Recognition of a MarR Family Regulator by a Helical Minibinder

An arginine in a loop rich in histidine and glycine marked this site on a bacterial MarR family transcriptional regulator. Neighboring helices completed the surface offered to an 87-residue minibinder. All structures and outcomes described here were computed predictions, untested by experiment.

Target: MDKPPTSAPSAVPRPGEGKRGTEGYIAYLLRQAAAAARLATERALADLGATPPQFMVLTMLEAYPGASGAEVARLAQLTPQTVNLIIRNLERAGAVAKTAHPGHGRVLQLRVTESGRALLAACKERAGSVNQRLSAGLSPAEEAMVRAWLVRVAVELQ

Starting binder: MSRKEKERVLEYAMIDINLHLVEENPGKIFSEDELREILYKEVKEFYKYELKKKGYSDEEAEELFEEFFEKVFNKNLEMFIEVQYEN

Computed backbone of the complex, before any changes:
């Protein structure tokens, strides 16, 4: 009796197939969708010469002008060393300004400049375009349901 | 201010002052003892300033500083040393 050929597909299923489709665990679907969204955002920001960490730092400084490097690091969940490097690059690009803290000259207060606000606005527009692609094809009711579900899961599984 | 918040103010100040000190002195490698001495003086000055804004007296701020300083310094010392070699 001849051994049957064992020509099984060995490739990982493509997105939308098998366990990576609607039959897969929700946790796998969430991870897969999050990775696709992250990559789309990275590509969209790269067209501006920006990175997601730079976008995050600018976002935090817009919300909390005058924050120090250590404060920004906590807000952005980045290390102080990483934030220090990002701030140097943004300052060289003219996007962030430093001023000495009134209490100590080595504690620097950070602010977004006018050109930094323009860069941040462009980053927001590009991230918004990715977000529109994520919701494309959903009715307003469907989008509301998805949003409510994502928020509920994030809160309740903590 | 909670005890955690009082310690956090000191820690963030120490980190910020250390990073800027290193940036201002390219090529200089500070010893642990040099860092401790510089940071003790400079962080204390800032800490008193910040706590005064919250209604603490200089004496209260100095007591809290002395309570937290060595713990916070030792917690962050490895990073303080490492950043000197990243230039």
């Amino acid at each position: 009796m001849d051994k049957p050929p064992t020509s099984a597909p060995s490739a990982v299923p493509r997105p939308g197939e098998g366990k990576r489709g609607t039959e897969g665990y929700i946790a796998y679907l969430l991870r897969q969708a999050a990775a696709a969204a992250r990559l789309a955002t990275e590509r969209a920001l790269a067209d501006l010469g920006a990175t997601p960490p730079q976008f995050m730092v600018l976002t935090m400084l817009e919300a909390y002008p005058g924050a120090s490097g250590a404060e920004v690091a906590r807000l952005a969940q980045l290390t102080p060393q990483t934030v220090n490097l990002i701030i140097r690059n943004l300052e060289r690009a003219g996007a962030v300004a430093k001023t000495a803290h009134p209490g100590h000259g080595r504690v620097l207060q950070l602010r977004v400049t006018e050109s930094g606000r323009a860069l941040l606005a462009a980053c927001k527009e590009r991230a918004g375009s990715v977000n529109q692609r994520l919701s494309a094809g959903l009715s307003p009711a469907e989008e509301a349901m998805v949003r409510a579900w994502l928020v509920r899961v994030a809160v309740e599984l903590q | 201010m909670s005890r955690k918040e009082k310690e956090r103010v000191l820690e963030y100040a120490m980190i910020d002052i250390n990073l800027h000190l290193v940036e201002e002195n390219p090529g200089k490698i500070f010893s642990e003892d040099e860092l401790r001495e510089i940071l003790y003086k400079e962080v204390k000055e800032f800490y008193k300033y910040e706590l005064k804004k919250k209604g603490y007296s200089d004496e209260e701020a100095e007591e809290l500083f002395e309570e937290f300083f060595e713990k916070v310094f030792n917690k962050n010392l490895e990073m303080f040393i490492e950043v000197q070699y990243e230039n």

The binder's first helix lay across the target's helices and reached the loop, its second flanked that loop, and its third touched target Q81. Each mutant was made from the best design so far, the current lead, and compared with it. Substitutions always refer to the binder.

1. L21Y replaced a first-helix leucine that rested against target R106. Should it be adopted, the prediction ran, the target would be held more weakly. The tyrosine still met R106 and binder E42 gained a backbone hydrogen bond to target H104, but binder Y49 lost target P102. The larger ring may have disturbed the fit around the loop.

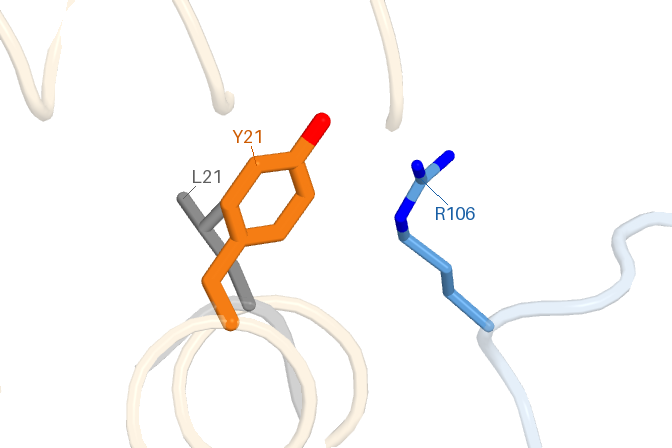
L21Y beside target R106, with the old side chain gray, the new one orange and target residues blue, as in all the close-ups. Each close-up shows one of several predicted models, with close polar atoms joined by dashes; only those that persist from model to model count as bonds in the text.

2. E24G+V83I removed a first-helix salt bridge to target R106 and enlarged a third-helix valine touching target Q81. According to the prediction, the pair made the binder far worse at holding the target. No reliable complex emerged. Glycine both deletes the charge and tends to destabilize helices, although the isoleucine could have contributed.

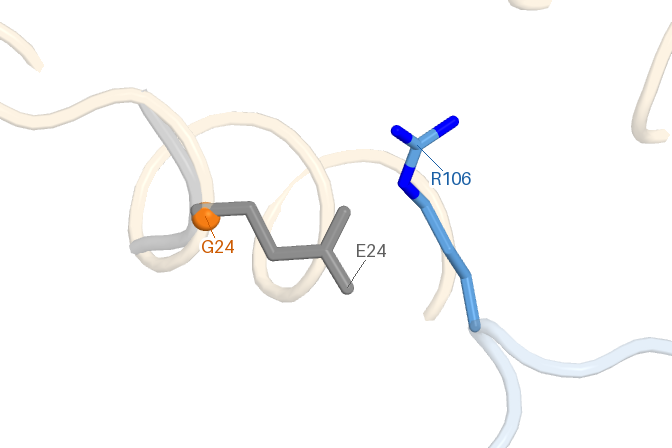
E24G near target R106, with the mutant laid onto the earlier design's pose.

3. I15W+F46N changed a first-helix isoleucine lying on target A70 and P80, and a second-helix phenylalanine covering target H101, G103, H104 and V107. The computed result was a large regression from the current lead. The binder's placement became uncertain. Tryptophan may have crowded one patch, or the small, polar asparagine may have left the other uncovered.

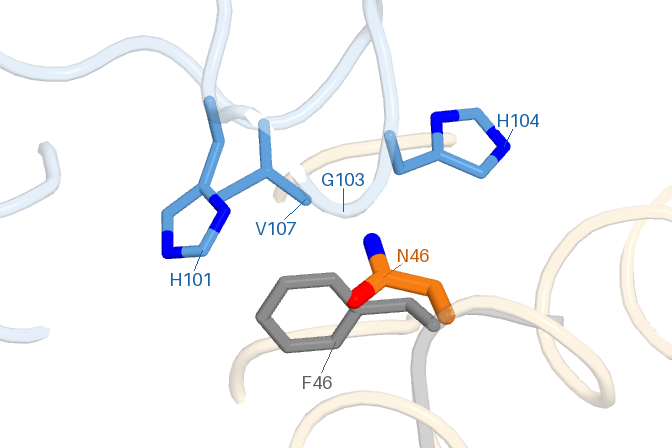
F46N with target H101, G103, H104 and V107, the mutant superimposed on the earlier design's pose.

4. L10A+H20Y altered two first-helix residues: a leucine with no steady target contact and a histidine lying against target R106 and L108. Under this pair, predicted binding was better, and the mutant became the lead. Y20 kept both partners, and binder D16 gained a hydrogen bond to the backbone of target G69. Binder E24 lost its salt bridge to R106, and binder E23 its packing against target R88. Tyrosine's broader ring plausibly suited the arginine and leucine, but alanine also favors helices, so the credit could not be divided.

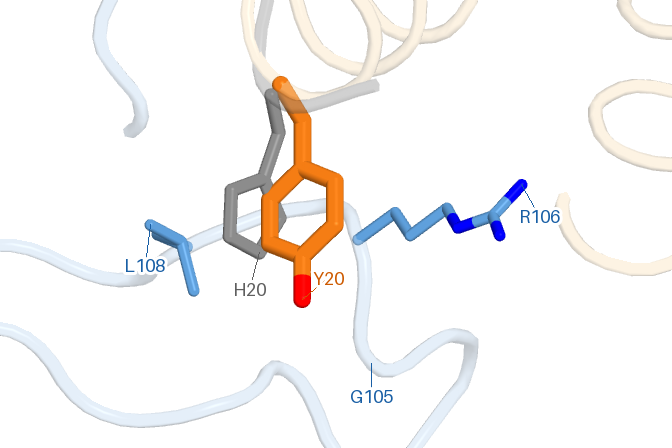
H20Y beside target G105, R106 and L108.

5. E23R+M79I reversed the charge of a first-helix glutamate paired with target R88 and K98, and replaced a third-helix methionine touching target Q81. With these substitutions, the modelled interaction was severely undermined. No pose could be assigned with confidence. Repulsion between the new arginine and the target's basic residues was a likely cause, though M79I was not examined separately.

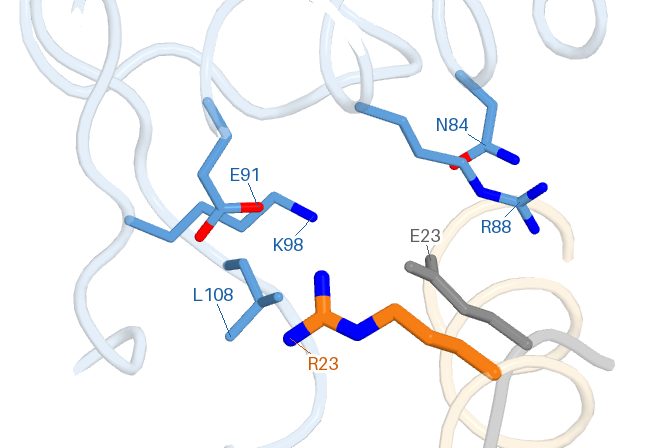
E23R among target N84, R88, E91, K98 and L108.

6. F46Y added a hydroxyl to the ring covering target H101, G103, H104 and V107. On assessment, the mutant was predicted to underperform the current lead. Tyrosine retained the other partners but lost G103. A hydroxyl is costly to bury without a hydrogen bond, and the loop seemed to prefer a wholly nonpolar ring.

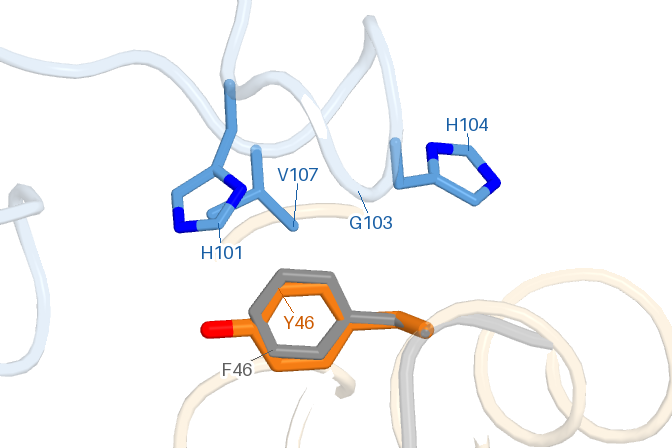
F46Y against target H101, G103, H104 and V107.

7. Y12E+Y85R replaced a first-helix tyrosine that lay on target A70, E71 and R74, hydrogen-bonding to the last, and a third-helix tyrosine without steady target contact. The target was predicted to be held more tightly, and both substitutions were carried forward. E12 formed a salt bridge with R74 despite the nearby negative charge of E71, while binder E45 came to touch target H104. R85 made no lasting contact. The charge pair offered the readiest explanation, without excluding an indirect effect of R85.

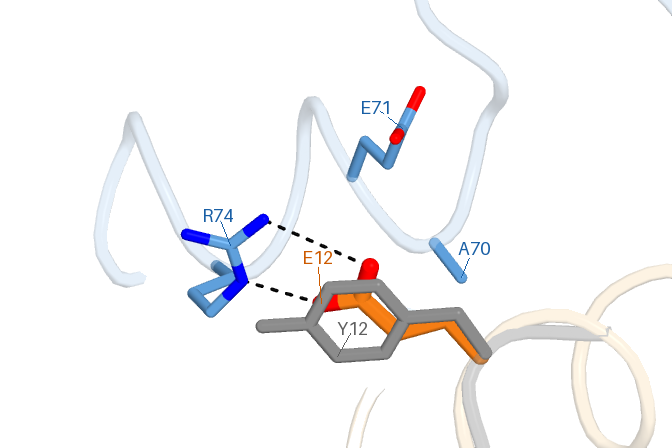
Y12E facing target A70, E71 and R74.

8. R8E+E12Y changed a first-helix arginine that sat against the like-charged target R74, and exchanged the glutamate bridging R74 for the original tyrosine. The prediction made this binder far worse at holding the target. E8 scarcely reached R74, Y12 offered it a hydrogen bond, and binder M79 picked up target P80. Moving the acid a helical turn away apparently failed to replace the salt bridge, though that alone might not explain so large a loss.

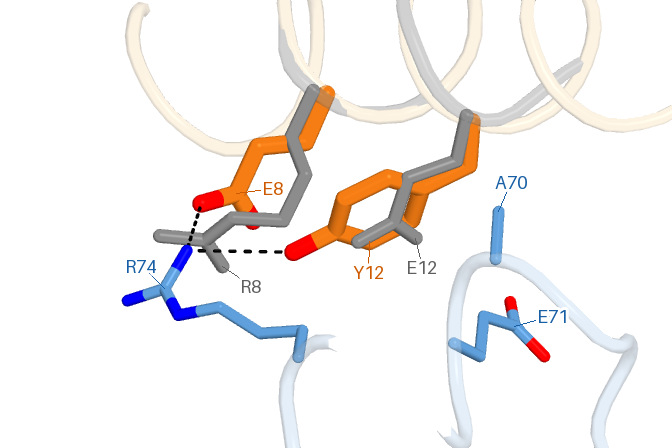
R8E+E12Y with target A70, E71 and R74.

9. E42D shortened a second-helix glutamate that touched target H104 and R106 and formed a salt bridge with the latter. The computed result was an improvement, and this mutant became the lead. Aspartate kept the bridge and hydrogen-bonded to H104. Binder D16 gained target V107 and binder E23 a hydrogen bond to target N84, while binder I17 lost H104. The shorter side chain probably positioned its carboxylate better between the two loop residues.

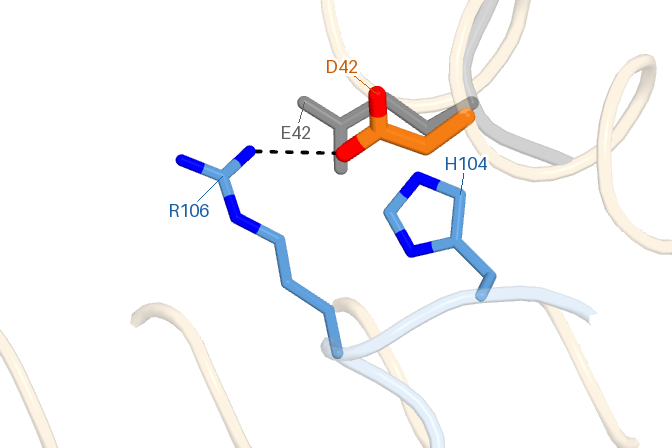
E42D with target H104 and R106.

10. E12D+E23N shortened the acid that touched target A70 and E71 and paired with R74, and neutralized the one linked to target N84 and R88. Predicted binding was essentially unaffected, so the lead stood. D12 kept its salt bridge but no longer packed against E71. N23 kept the hydrogen bond to N84 and gave up the bridge to R88, suggesting that this charge pair was dispensable.

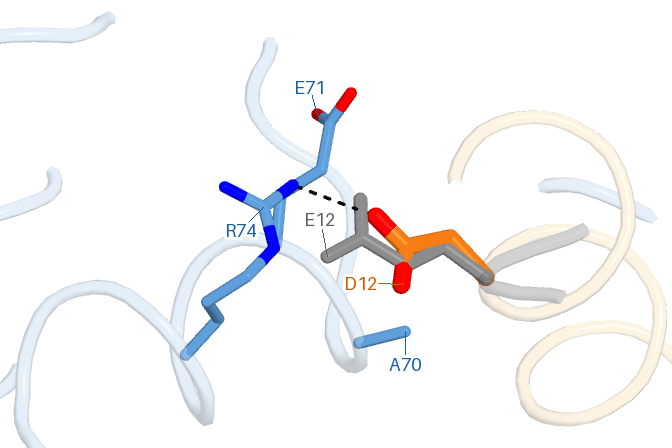
E12D facing target A70, E71 and R74.

11. E12Y+L21V replaced the glutamate paired with target R74 and the leucine resting on target R106. Owing to these substitutions, the modelled interaction was undermined. Y12 lay against R74 and hydrogen-bonded to it in place of the salt bridge, while V21 still touched R106. The lost charge pair was a plausible cause, as was valine's shorter reach and poorer fit in a helix.

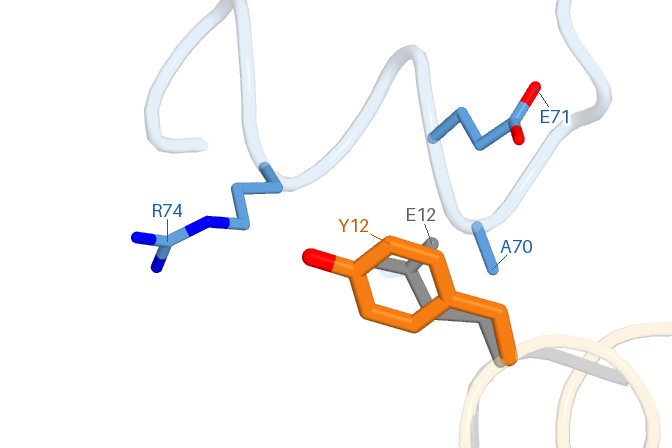
E12Y beside target A70, E71 and R74.

12. L19A trimmed a first-helix leucine lying against target P80 and N84. The mutant was predicted to perform like the current lead and was not retained. Alanine only grazed N84, and binder E23 lost its hydrogen bond to that residue. These contacts seemed to contribute little.

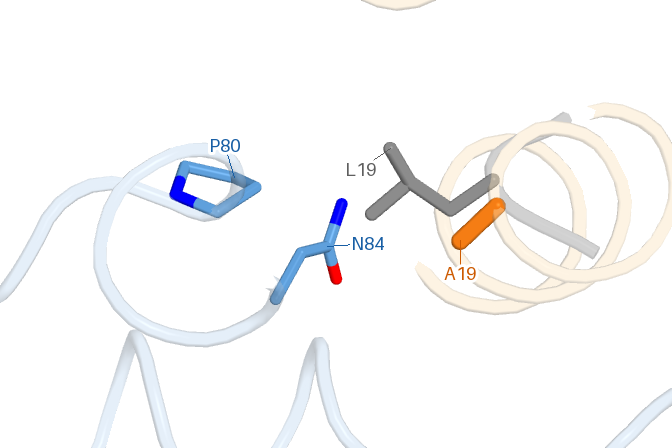
L19A near target P80 and N84.

13. R8W+E12A removed both the arginine crowding target R74 and the glutamate paired with it. The target was expected to be held about equally tightly, leaving the lead unchanged. W8 spread over target A70, E71 and R74, A12 made only glancing contact with A70, and binder E23 lost its hydrogen bond to target N84. New packing and relief of repulsion may have offset the missing salt bridge.

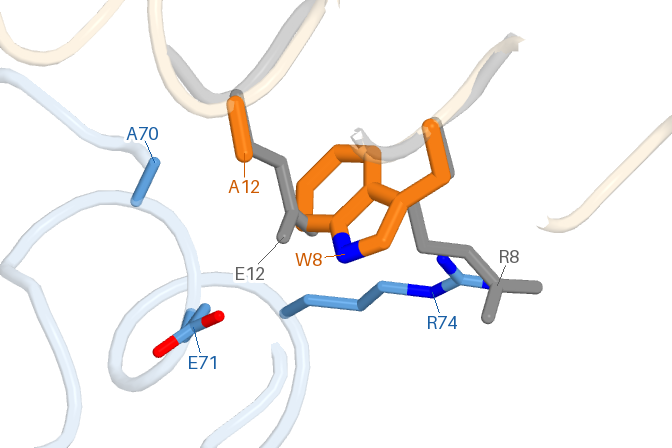
R8W+E12A against target A70, E71 and R74.

14. M79F replaced the third-helix methionine touching target Q81. According to the prediction, it made the binder no better or worse at holding the target, and it was set aside. The ring lay on target P80 instead, while binder E23 traded its hydrogen bond to target N84 for a salt bridge with target K98. The exchanges appeared to balance.

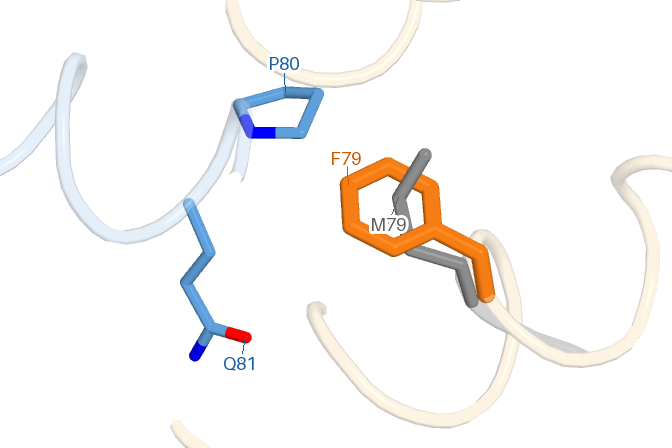
M79F near target P80 and Q81.

15. E23Q+D42E neutralized the glutamate linked to target N84 and R88, and lengthened the aspartate engaging target H104 and R106. The computed result was a regression from the current lead. Q23 kept only the hydrogen bond to N84. E42 retained both its hydrogen bond and its salt bridge, and binder I17 regained H104, so the contacts explained little. Since asparagine had been tolerated at 23 and E42D alone had helped, the longer acid was the likelier cause.

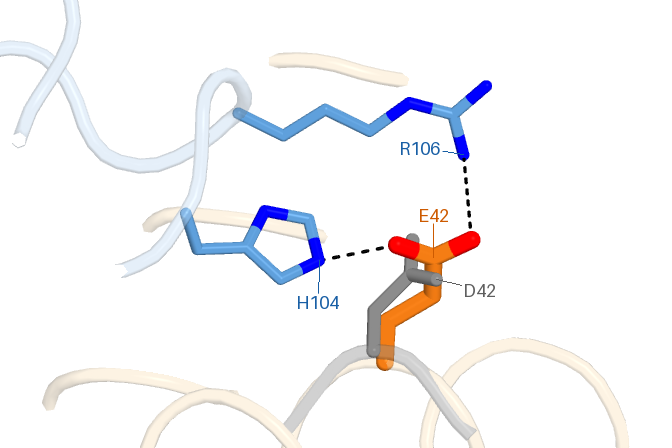
D42E with target H104 and R106.

16. L21F+D42R enlarged the leucine on target R106 and reversed the charge of the aspartate bound to target H104 and R106. Under this pair, predicted binding was far worse. The complex had no dependable arrangement. R42 would be expected to repel R106, and the ring at 21 may have added to the harm, as tyrosine there had been unfavorable.

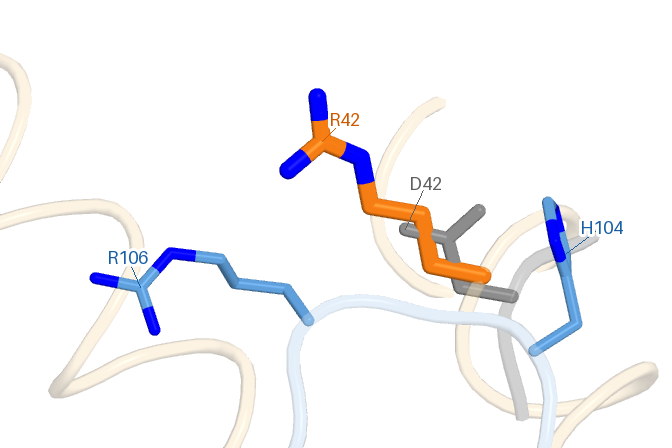
D42R near target H104 and R106.

17. E12D alone shortened the glutamate that touched target A70 and E71 and paired with R74. The modelled interaction was undisturbed, and the lead stood. Aspartate lost the packing against E71 but preserved the salt bridge, suggesting that charge mattered more here than length.

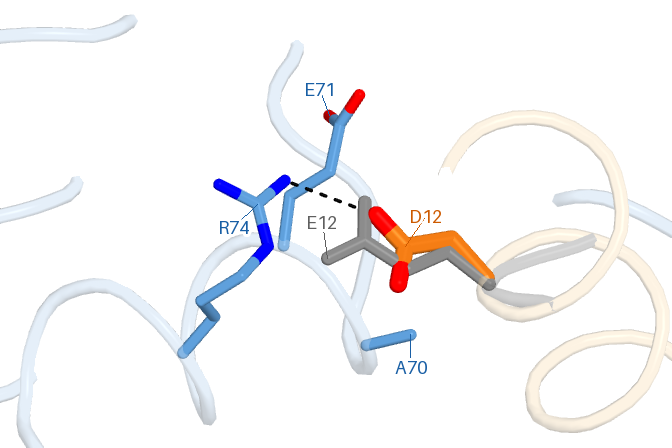
E12D beside target A70, E71 and R74.

The best design overall was mutant 9, carrying L10A+Y12E+H20Y+E42D+Y85R. It was predicted to bind far better than the starting design, with a confidently modelled interface.

Final binder: MSRKEKERVAEEAMIDINLYLVEENPGKIFSEDELREILYKDVKEFYKYELKKKGYSDEEAEELFEEFFEKVFNKNLEMFIEVQREN

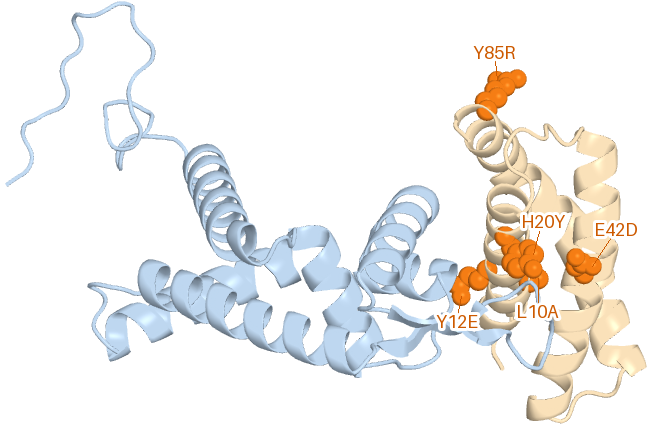
The final complex, with the target pale blue, the binder pale orange and side chains that differ from the start shown as orange spheres.

The predictions favored a binder that enclosed the target's loop, with a short acid at binder position 42 engaging target H104 and R106, and phenylalanine at 46 covering target H101, G103, H104 and V107. Leucine at 21 suited target R106, and tyrosine at 20, introduced only alongside L10A, lay on R106 and L108. Opposite target R74, either acid served at binder position 12, although tryptophan at 8 with alanine at 12 did about as well. Binder I15 on target A70 and P80, D16 hydrogen-bonding to target S68 through A70, I17 on R106 and V107, and Y49 on the loop persisted in every lead, but none was varied alone.

Binder positions 19 and 79 tolerated alanine and phenylalanine respectively, and 23 accepted asparagine. The predictions disfavored tyrosine at 21 or 46. On the evidence of paired substitutions only, they also argued against tyrosine at 12, glycine at 24, tryptophan at 15 together with asparagine at 46, and arginine at 23 or 42, where the target already presented positive charge.